The binder covered a surface of bacterial GDP-mannose pyrophosphatase made mostly of loops, where exposed hydrophobic side chains lay among polar and charged ones. It was a three-helix minibinder of 63 residues. All structures and binding effects described here were inferred by computation, not observed.

Target sequence: MKPWEVLSAFQLISAPPWLEVFQEKVRLPSGRLIEDFYRVITPDFSVVVAVTLDGRLLMVRGYRHGPQRICLSAPAGLIEPGESPLVAAQRELLEETGYSSSEWVSLGSFTVDSNRQCGTAHIFLAKNTVQIATVKKDDAEELEVELIRPQDFLQAIRGSDVSTLATVGAISLAIAYGLD

Starting binder: SLKEKMRKLYRELEDLTEGTERFKPIGKTILKLAFENPDTEEFEKKVIEFLEKELKEVKKENQ

Backbone model:
Amino acid sequence: MKPWEVLSAFQLISAPPWLEVFQEKVRLPSGRLIEDFYRVITPDFSVVVAVTLDGRLLMVRGYRHGPQRICLSAPAGLIEPGESPLVAAQRELLEETGYSSSEWVSLGSFTVDSNRQCGTAHIFLAKNTVQIATVKKDDAEELEVELIRPQDFLQAIRGSDVSTLATVGAISLAIAYGLD
Amino acid sequence: SLKEKMRKLYRELEDLTEGTERFKPIGKTILKLAFENPDTEEFEKKVIEFLEKELKEVKKENQ
């Protein structure tokens, strides 16, 4: 079992930092060539599974343009230039919810799309989170903090409140890891 | 357990103080205790002590 060889790449779209699209020529391990394999490069982001001191999941409800609906999501945001994924996670949690934690666990990083790339999600568990600030006005009017019990998470998925794969994956992974 | 006791006390205090300016200073103090006490058992003991004191004060103020 061997990786493919990227023989050449032609950039179809250049809109950094938001989007780059490439058409690649690749050689499969069999020697077969694919002249038109597409990759979609979007920014990396951090996702926070935030557990309050009393064991609830700290979520945000707001519009997400991907599904084009108001949905319940884990706090998350793009990693800024020069910023580590952990610092981005801490910043986004504080900005979106006003919560903070002294105990962070990396749960790993994951390519969003197995064929296209579509960014890498850096997932963190923030334990024993507590509110230390009021949410900024320019972000607060777009997002609402909502606390849910971990056992209610599957119903949030089935009821279509949770509609993004990063939130499904992050919360599910954290539950399997152990939220305590 | 200490964790269960801490959570019960925190939930009770949250119920009494949520939506007030009193709640954020409580969170800041707990965060400070977390940084000062990296050992889980010691952290939980310190937070329980703090929450019990705060609950007593809040209940006294609500009389």

The binder's first helix lay against the target's Leu53, Asp54, Arg56 and Asp180. Its second helix covered the target loops spanning Ser100 to Ser102 and Val130 to Thr134, and its third reached Leu53.

The first design had serine in place of the binder's Lys24, which packed on the target's Ile132, Ala133 and Thr134 and hydrogen-bonded to Thr134. This variant was expected to bind more strongly, and it became the working design. Serine lay against Gln131, Ile132 and Ala133. A short side chain may have fitted this loop more easily than a long, flexible one, even without the hydrogen bond.

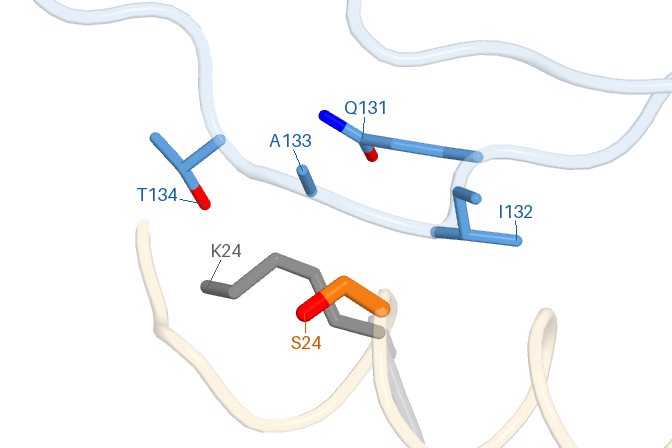
Serine (new, orange) in place of Lys24 (old, gray), beside target residues Gln131 to Thr134 (blue). The close-ups each come from a single predicted structure, whose polar contacts are dashed; only those that persist from model to model count as bonds in the text.

Next came histidine in place of Arg11, which formed a salt bridge with the target's Asp54 and rested on Arg56 despite their shared charge. This binder was predicted to underperform the working design and was dropped. Histidine hydrogen-bonded to Asp54, but the salt bridge and packing were gone. A shorter, mostly neutral side chain was probably a poorer partner for the aspartate.

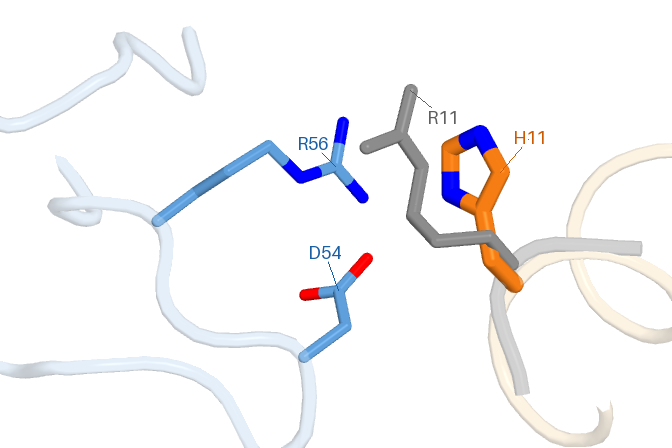
Histidine in place of Arg11, with the target's Asp54 and Arg56.

Histidine was also tried in place of Phe23, whose ring lay on the target's Gln131. Here the substitution kept predicted binding about steady, and phenylalanine stayed. Histidine preserved the packing and added a hydrogen bond to Gln131, suggesting that either flat ring could cover the glutamine.

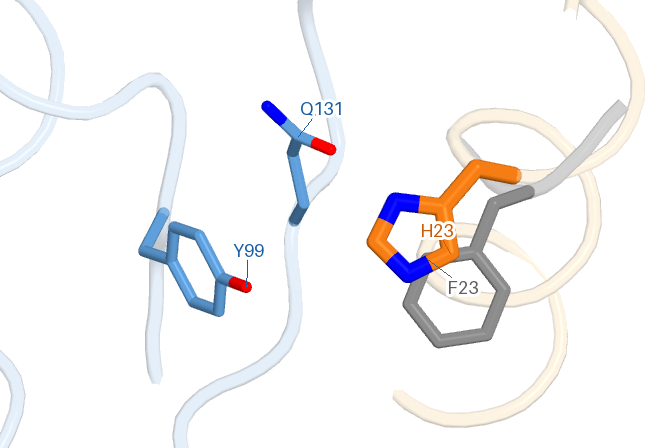
Histidine in place of Phe23, with the target's Tyr99 and Gln131.

Another design had asparagine in place of Phe35, which rested on the target's Ser102. In simulations of the complex, it was predicted to bind more favorably than the working design, which it replaced. Asparagine only grazed Ser102, while the binder's Ser24 gained a hydrogen bond to Gln131. These small changes did not clearly explain the gain.

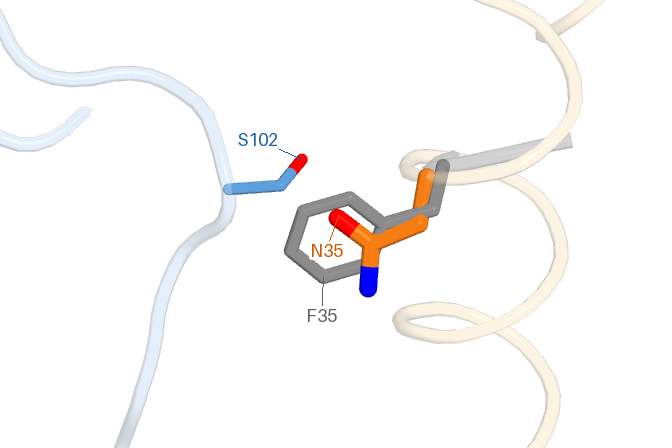
Asparagine in place of Phe35, with the target's Ser102.

Serine in place of Glu14 was then paired with threonine in place of Val47. The glutamate had formed a salt bridge with the target's Arg56 while sitting near the negative Asp54, and the valine had brushed Leu53. The variant was expected to bind more strongly, and both substitutions were kept. Ser14 just reached Arg56, Thr47 made no lasting contact, and the binder's Tyr10 gained packing on Val130. Relief of repulsion from Asp54 may have outweighed the lost salt bridge, though neither substitution was tested alone.

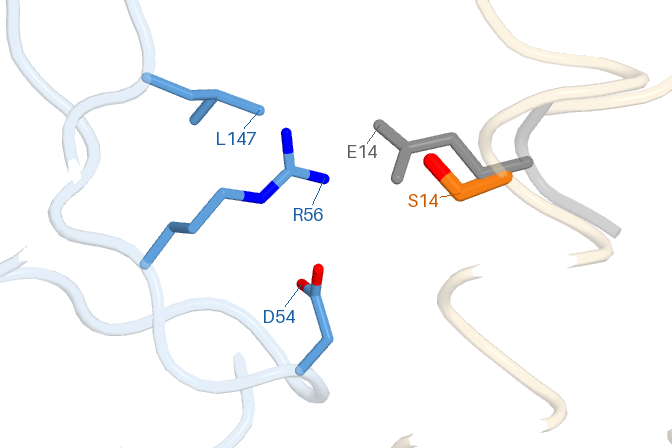
Serine in place of Glu14, with the target's Asp54, Arg56 and Leu147.

Phenylalanine then returned in place of Asn35, which had only light contact with the target's Ser102. This binder was predicted to roughly match the working design, so asparagine remained. The ring packed on Ser102 again to no evident effect, so asparagine's earlier advantage did not hold in this background.

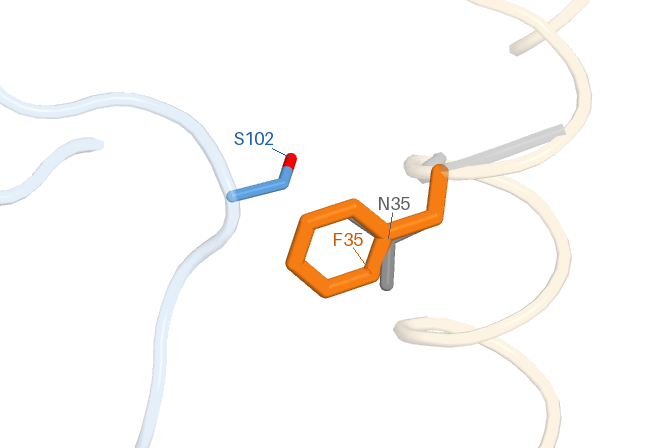
Phenylalanine in place of Asn35, with the target's Ser102.

The following design had lysine in place of Gly27, which lightly touched the target's Val130, Gln131 and Ile132. Here the substitution sharply lowered predicted binding and was discarded. The complex could not be modelled with confidence. The second helix probably passed too close to the loop to leave room for lysine.

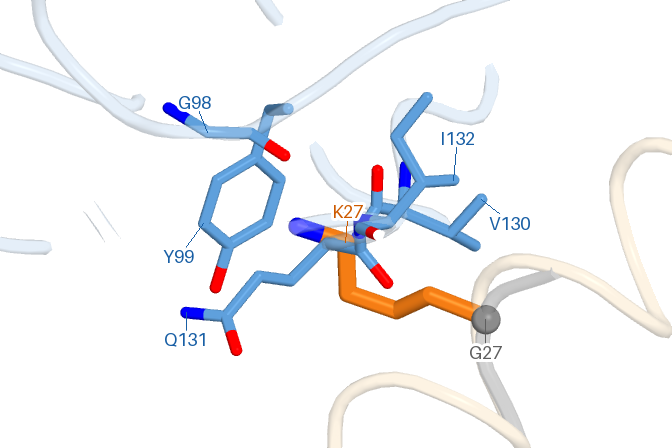
Lysine in place of Gly27, laid onto the earlier pose, with the target's Tyr99 and Val130 to Ile132.

Valine was tried in place of Phe50, a third-helix residue with no consistent target contact. In simulations, the variant was predicted to bind about as favorably as the working design, which was retained. Valine also stayed clear of the target. Elsewhere the binder's Ser14 gained a hydrogen bond to Arg56, while Arg7, Arg11 and Ser24 lost polar contacts, with little apparent net effect.

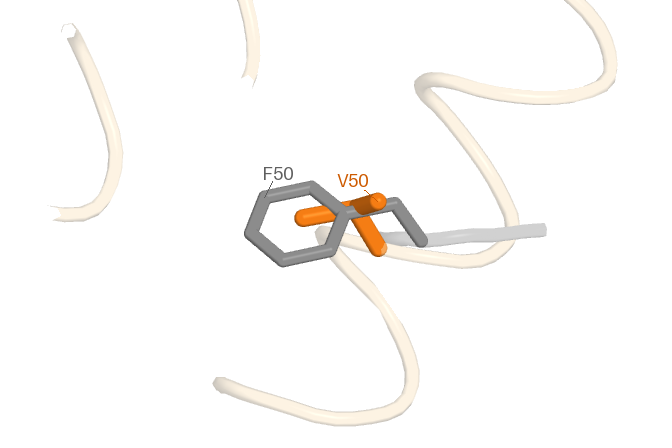
Valine in place of Phe50, with no target residue close enough to be drawn.

Tryptophan went in place of Gly27, the residue skimming the target's Val130 to Ile132. The variant was expected to bind far less strongly, and glycine stayed. Again no reliable binding pose emerged. Since a neutral ring fared as poorly as a charged chain, bulk was the likely problem.

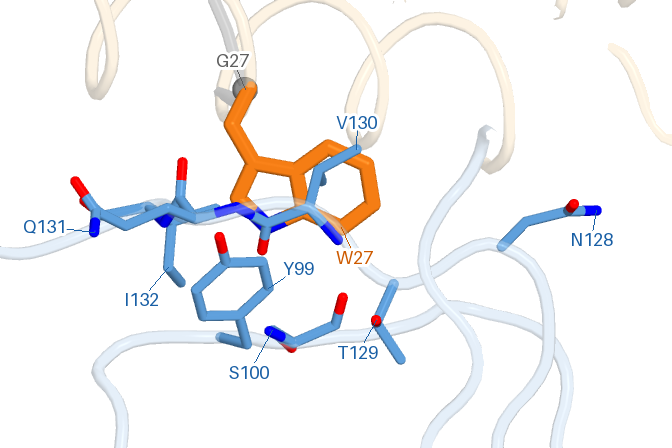
Tryptophan in place of Gly27, laid onto the earlier pose, with the target's Tyr99, Ser100 and Asn128 to Ile132.

One design combined glutamate in place of Lys8, phenylalanine in place of Asn35 and valine in place of Phe50. Of the old residues, only Asn35 reached the target, faintly, at Ser102. This binder was predicted to perform about like the working design and was not adopted. Phe35 packed on Ser102, while Glu8 and Val50 made no lasting contact. The charge reversal was probably tolerated because it lay outside the interface.

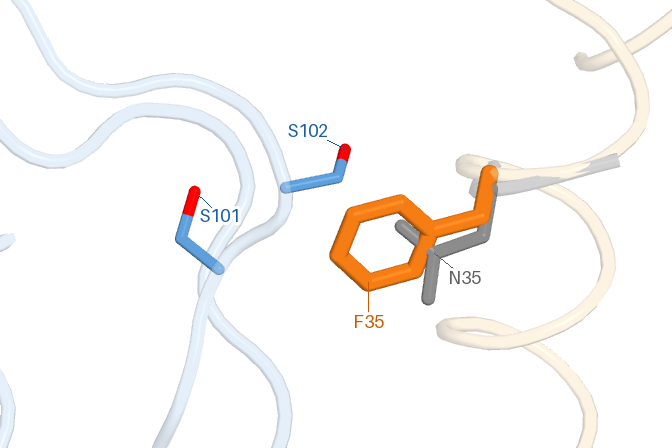
Phenylalanine in place of Asn35 in the triple variant, with the target's Ser101 and Ser102.

Phenylalanine in place of Asn35, at the target's Ser102, and valine in place of the noncontacting Phe50 were also tried as a pair. Here the substitutions left predicted binding about level, and neither was kept. Phe35 rested on Ser102, and the other contacts shifted as they had with Val50 alone. Both positions appeared permissive.

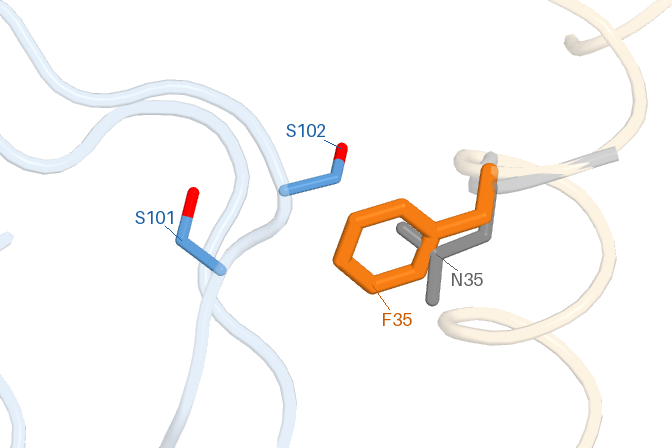
Phenylalanine in place of Asn35 in the double variant, with the target's Ser101 and Ser102.

The next design had methionine in place of Arg11, alanine in place of Ser24 and serine in place of Gly27. Arg11 had bridged to the target's Asp54 and packed on Arg56, Ser24 had hydrogen-bonded to Gln131 and packed on Ile132, and Gly27 had skimmed that same loop. In the modelled complex, the variant's predicted binding was far less favorable than the working design's, and it was dropped. Met11 packed on Asp54 without a salt bridge, and Ala24 scarcely reached Ile132. Ser27 packed on Val130 and hydrogen-bonded to the Gln131 backbone. Lost charge pairing, thinner packing and crowding at position 27 were all plausible causes, but could not be separated.

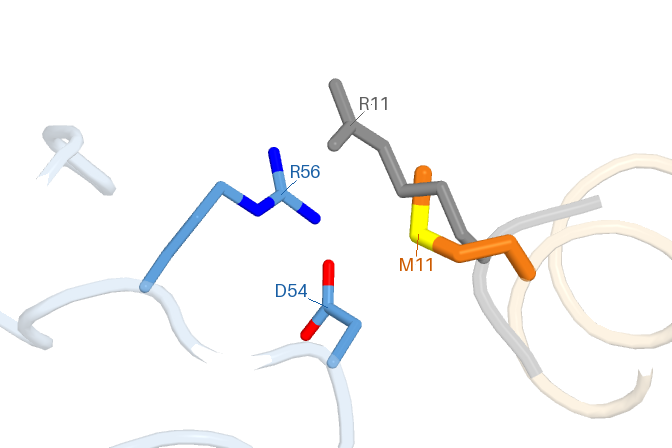
Methionine in place of Arg11, with the target's Asp54 and Arg56.

Leucine in place of Thr17 was then combined with valine in place of both Ser24 and Ile30. Thr17 had made no regular contact, Ser24 had engaged the target's Gln131 and Ile132, and Ile30 had packed on Leu53 and Val130. The variant was expected to bind more strongly, and it became the working design. Val24 packed on Ile132 and Ala133, Val30 kept only Val130, and Leu17 stayed off the target. New hydrogen bonds joined the binder's Ser14 to Arg56, Glu18 to Tyr99 and the Gly19 backbone to Gln131. Meanwhile Arg7 lost its bond to the Leu53 backbone and Arg11 its salt bridge. The binder may have settled toward the Gln131 loop, whose nonpolar side chains would suit valine, but no single substitution could be credited.

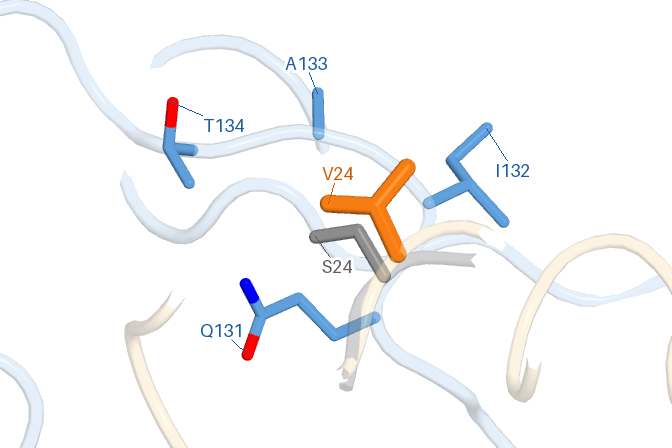
Valine in place of Ser24, with the target's Gln131 to Thr134.

A further design had phenylalanine in place of Tyr10, glutamine in place of Glu21 and glycine in place of Leu31. Tyr10 had packed on the target's Leu53, Asp54 and Val130, Glu21 had hydrogen-bonded to Thr134, and Leu31 had covered Ser101 and Ser102. This binder was predicted to fall far short of the working design and was discarded. Phe10 and Gln21 preserved their predecessors' contacts, whereas Gly31 left the serines and only brushed Val130. Glycine was the likeliest cause, since it removes packing and tends to destabilize helices, although it was not tested alone.

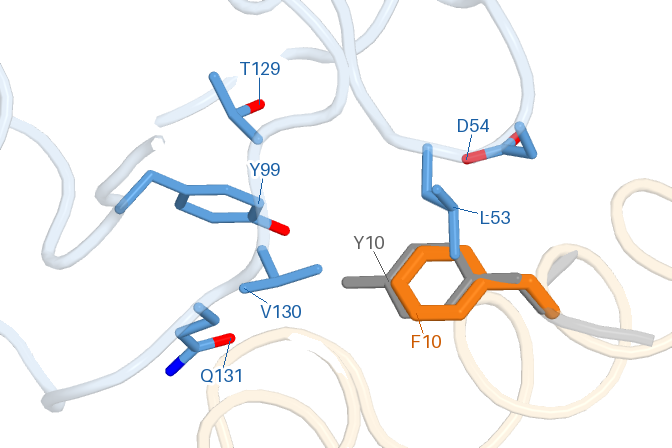
Phenylalanine in place of Tyr10, with target residues including Leu53, Asp54 and Val130.

Leucine in place of Phe23 came together with threonine in place of Val24. The old residues had packed on the target's Gln131 and on Ile132 and Ala133, respectively. Here the substitutions lowered predicted binding and were not kept. Leu23 only grazed Tyr99 and Gln131, Thr24 held Ile132 alone, and the hydrogen bonds from the binder's Ser14, Glu18 and Gly19 disappeared. Losing the flat ring, adding polarity at position 24, or both may have loosened the fit.

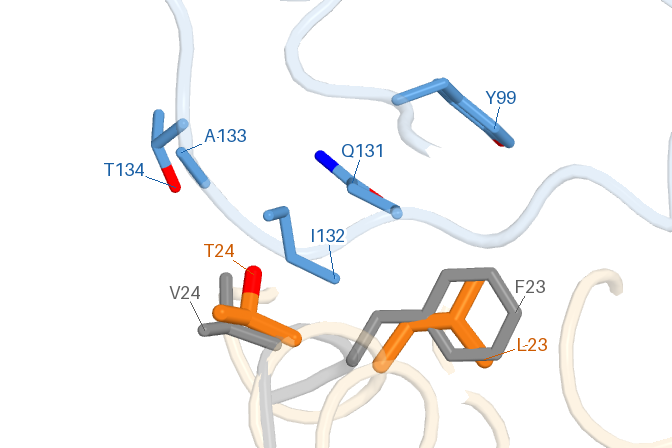
Leucine in place of Phe23 and threonine in place of Val24, with the target's Tyr99 and Gln131 to Thr134.

Glutamate was restored in place of Ser14, which hydrogen-bonded to the target's Arg56, along with isoleucine in place of Val30, which packed on Val130. In simulations, the variant was predicted to bind less favorably than the working design, and it was set aside. Glu14 regained its salt bridge with Arg56 and its proximity to Asp54, and Ile30 reached Leu53 again. The binder's Arg7 and Arg11 recovered their polar contacts, but the hydrogen bonds from Glu18, Gly19 and Thr20 to Tyr99 and Gln131 were lost. Those loop bonds may have mattered more than the recovered salt bridges.

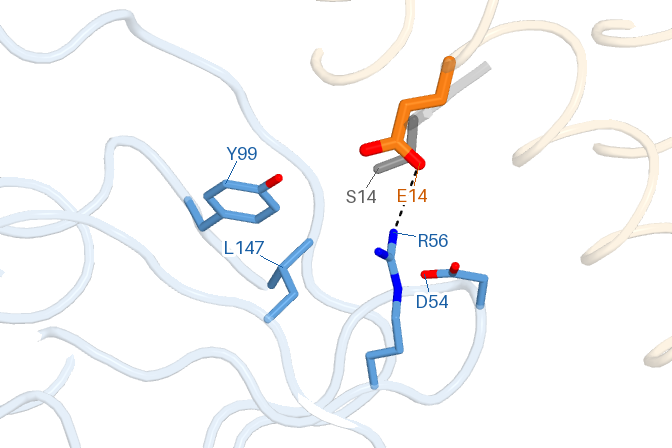
Glutamate in place of Ser14, with the target's Asp54, Arg56, Tyr99 and Leu147.

The best design overall therefore carried Ser14, Leu17, Val24, Val30, Asn35 and Thr47. It was predicted to bind far better than the starting binder, with a confidently modelled interface.

Final binder: SLKEKMRKLYRELSDLLEGTERFVPIGKTVLKLANENPDTEEFEKKTIEFLEKELKEVKKENQ

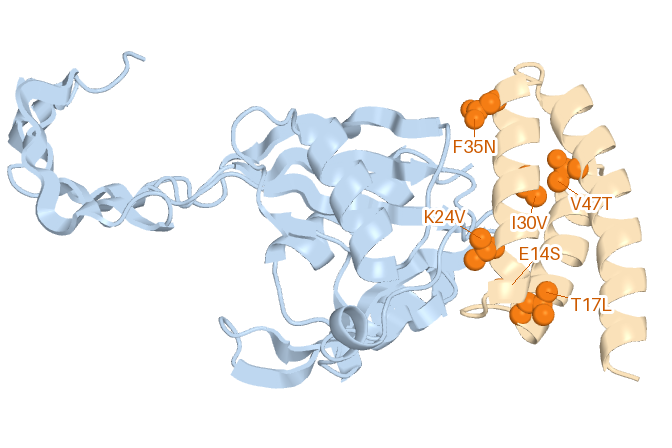
The final complex, with the target pale blue, the binder pale orange and side chains that differ from the start as orange spheres.

The predictions favored a close fit against the target's Val130 to Thr134 loop. On the binder, that meant glycine at position 27, a flat ring at 23 and a compact side chain at 24, with valines at 24 and 30 in the best combination. Leu31 covered the target's Ser101 and Ser102, while Glu18 to Glu21 supplied hydrogen bonds to Tyr99, Gln131 and Thr134. The binder's Met6, Tyr10 and Phe43 enclosed the target's Leu53, and Arg7 paired with Asp180, though none of these was changed alone. Beside the target's Asp54 and Arg56, the favored designs had arginine at position 11 and a small, neutral serine at 14. Positions 8, 35 and 50 appeared tolerant. The clearest thing to avoid was bulk at 27. The predictions also argued against replacing Arg11 and, on evidence from combined substitutions, against glycine at 31 or glutamate at 14.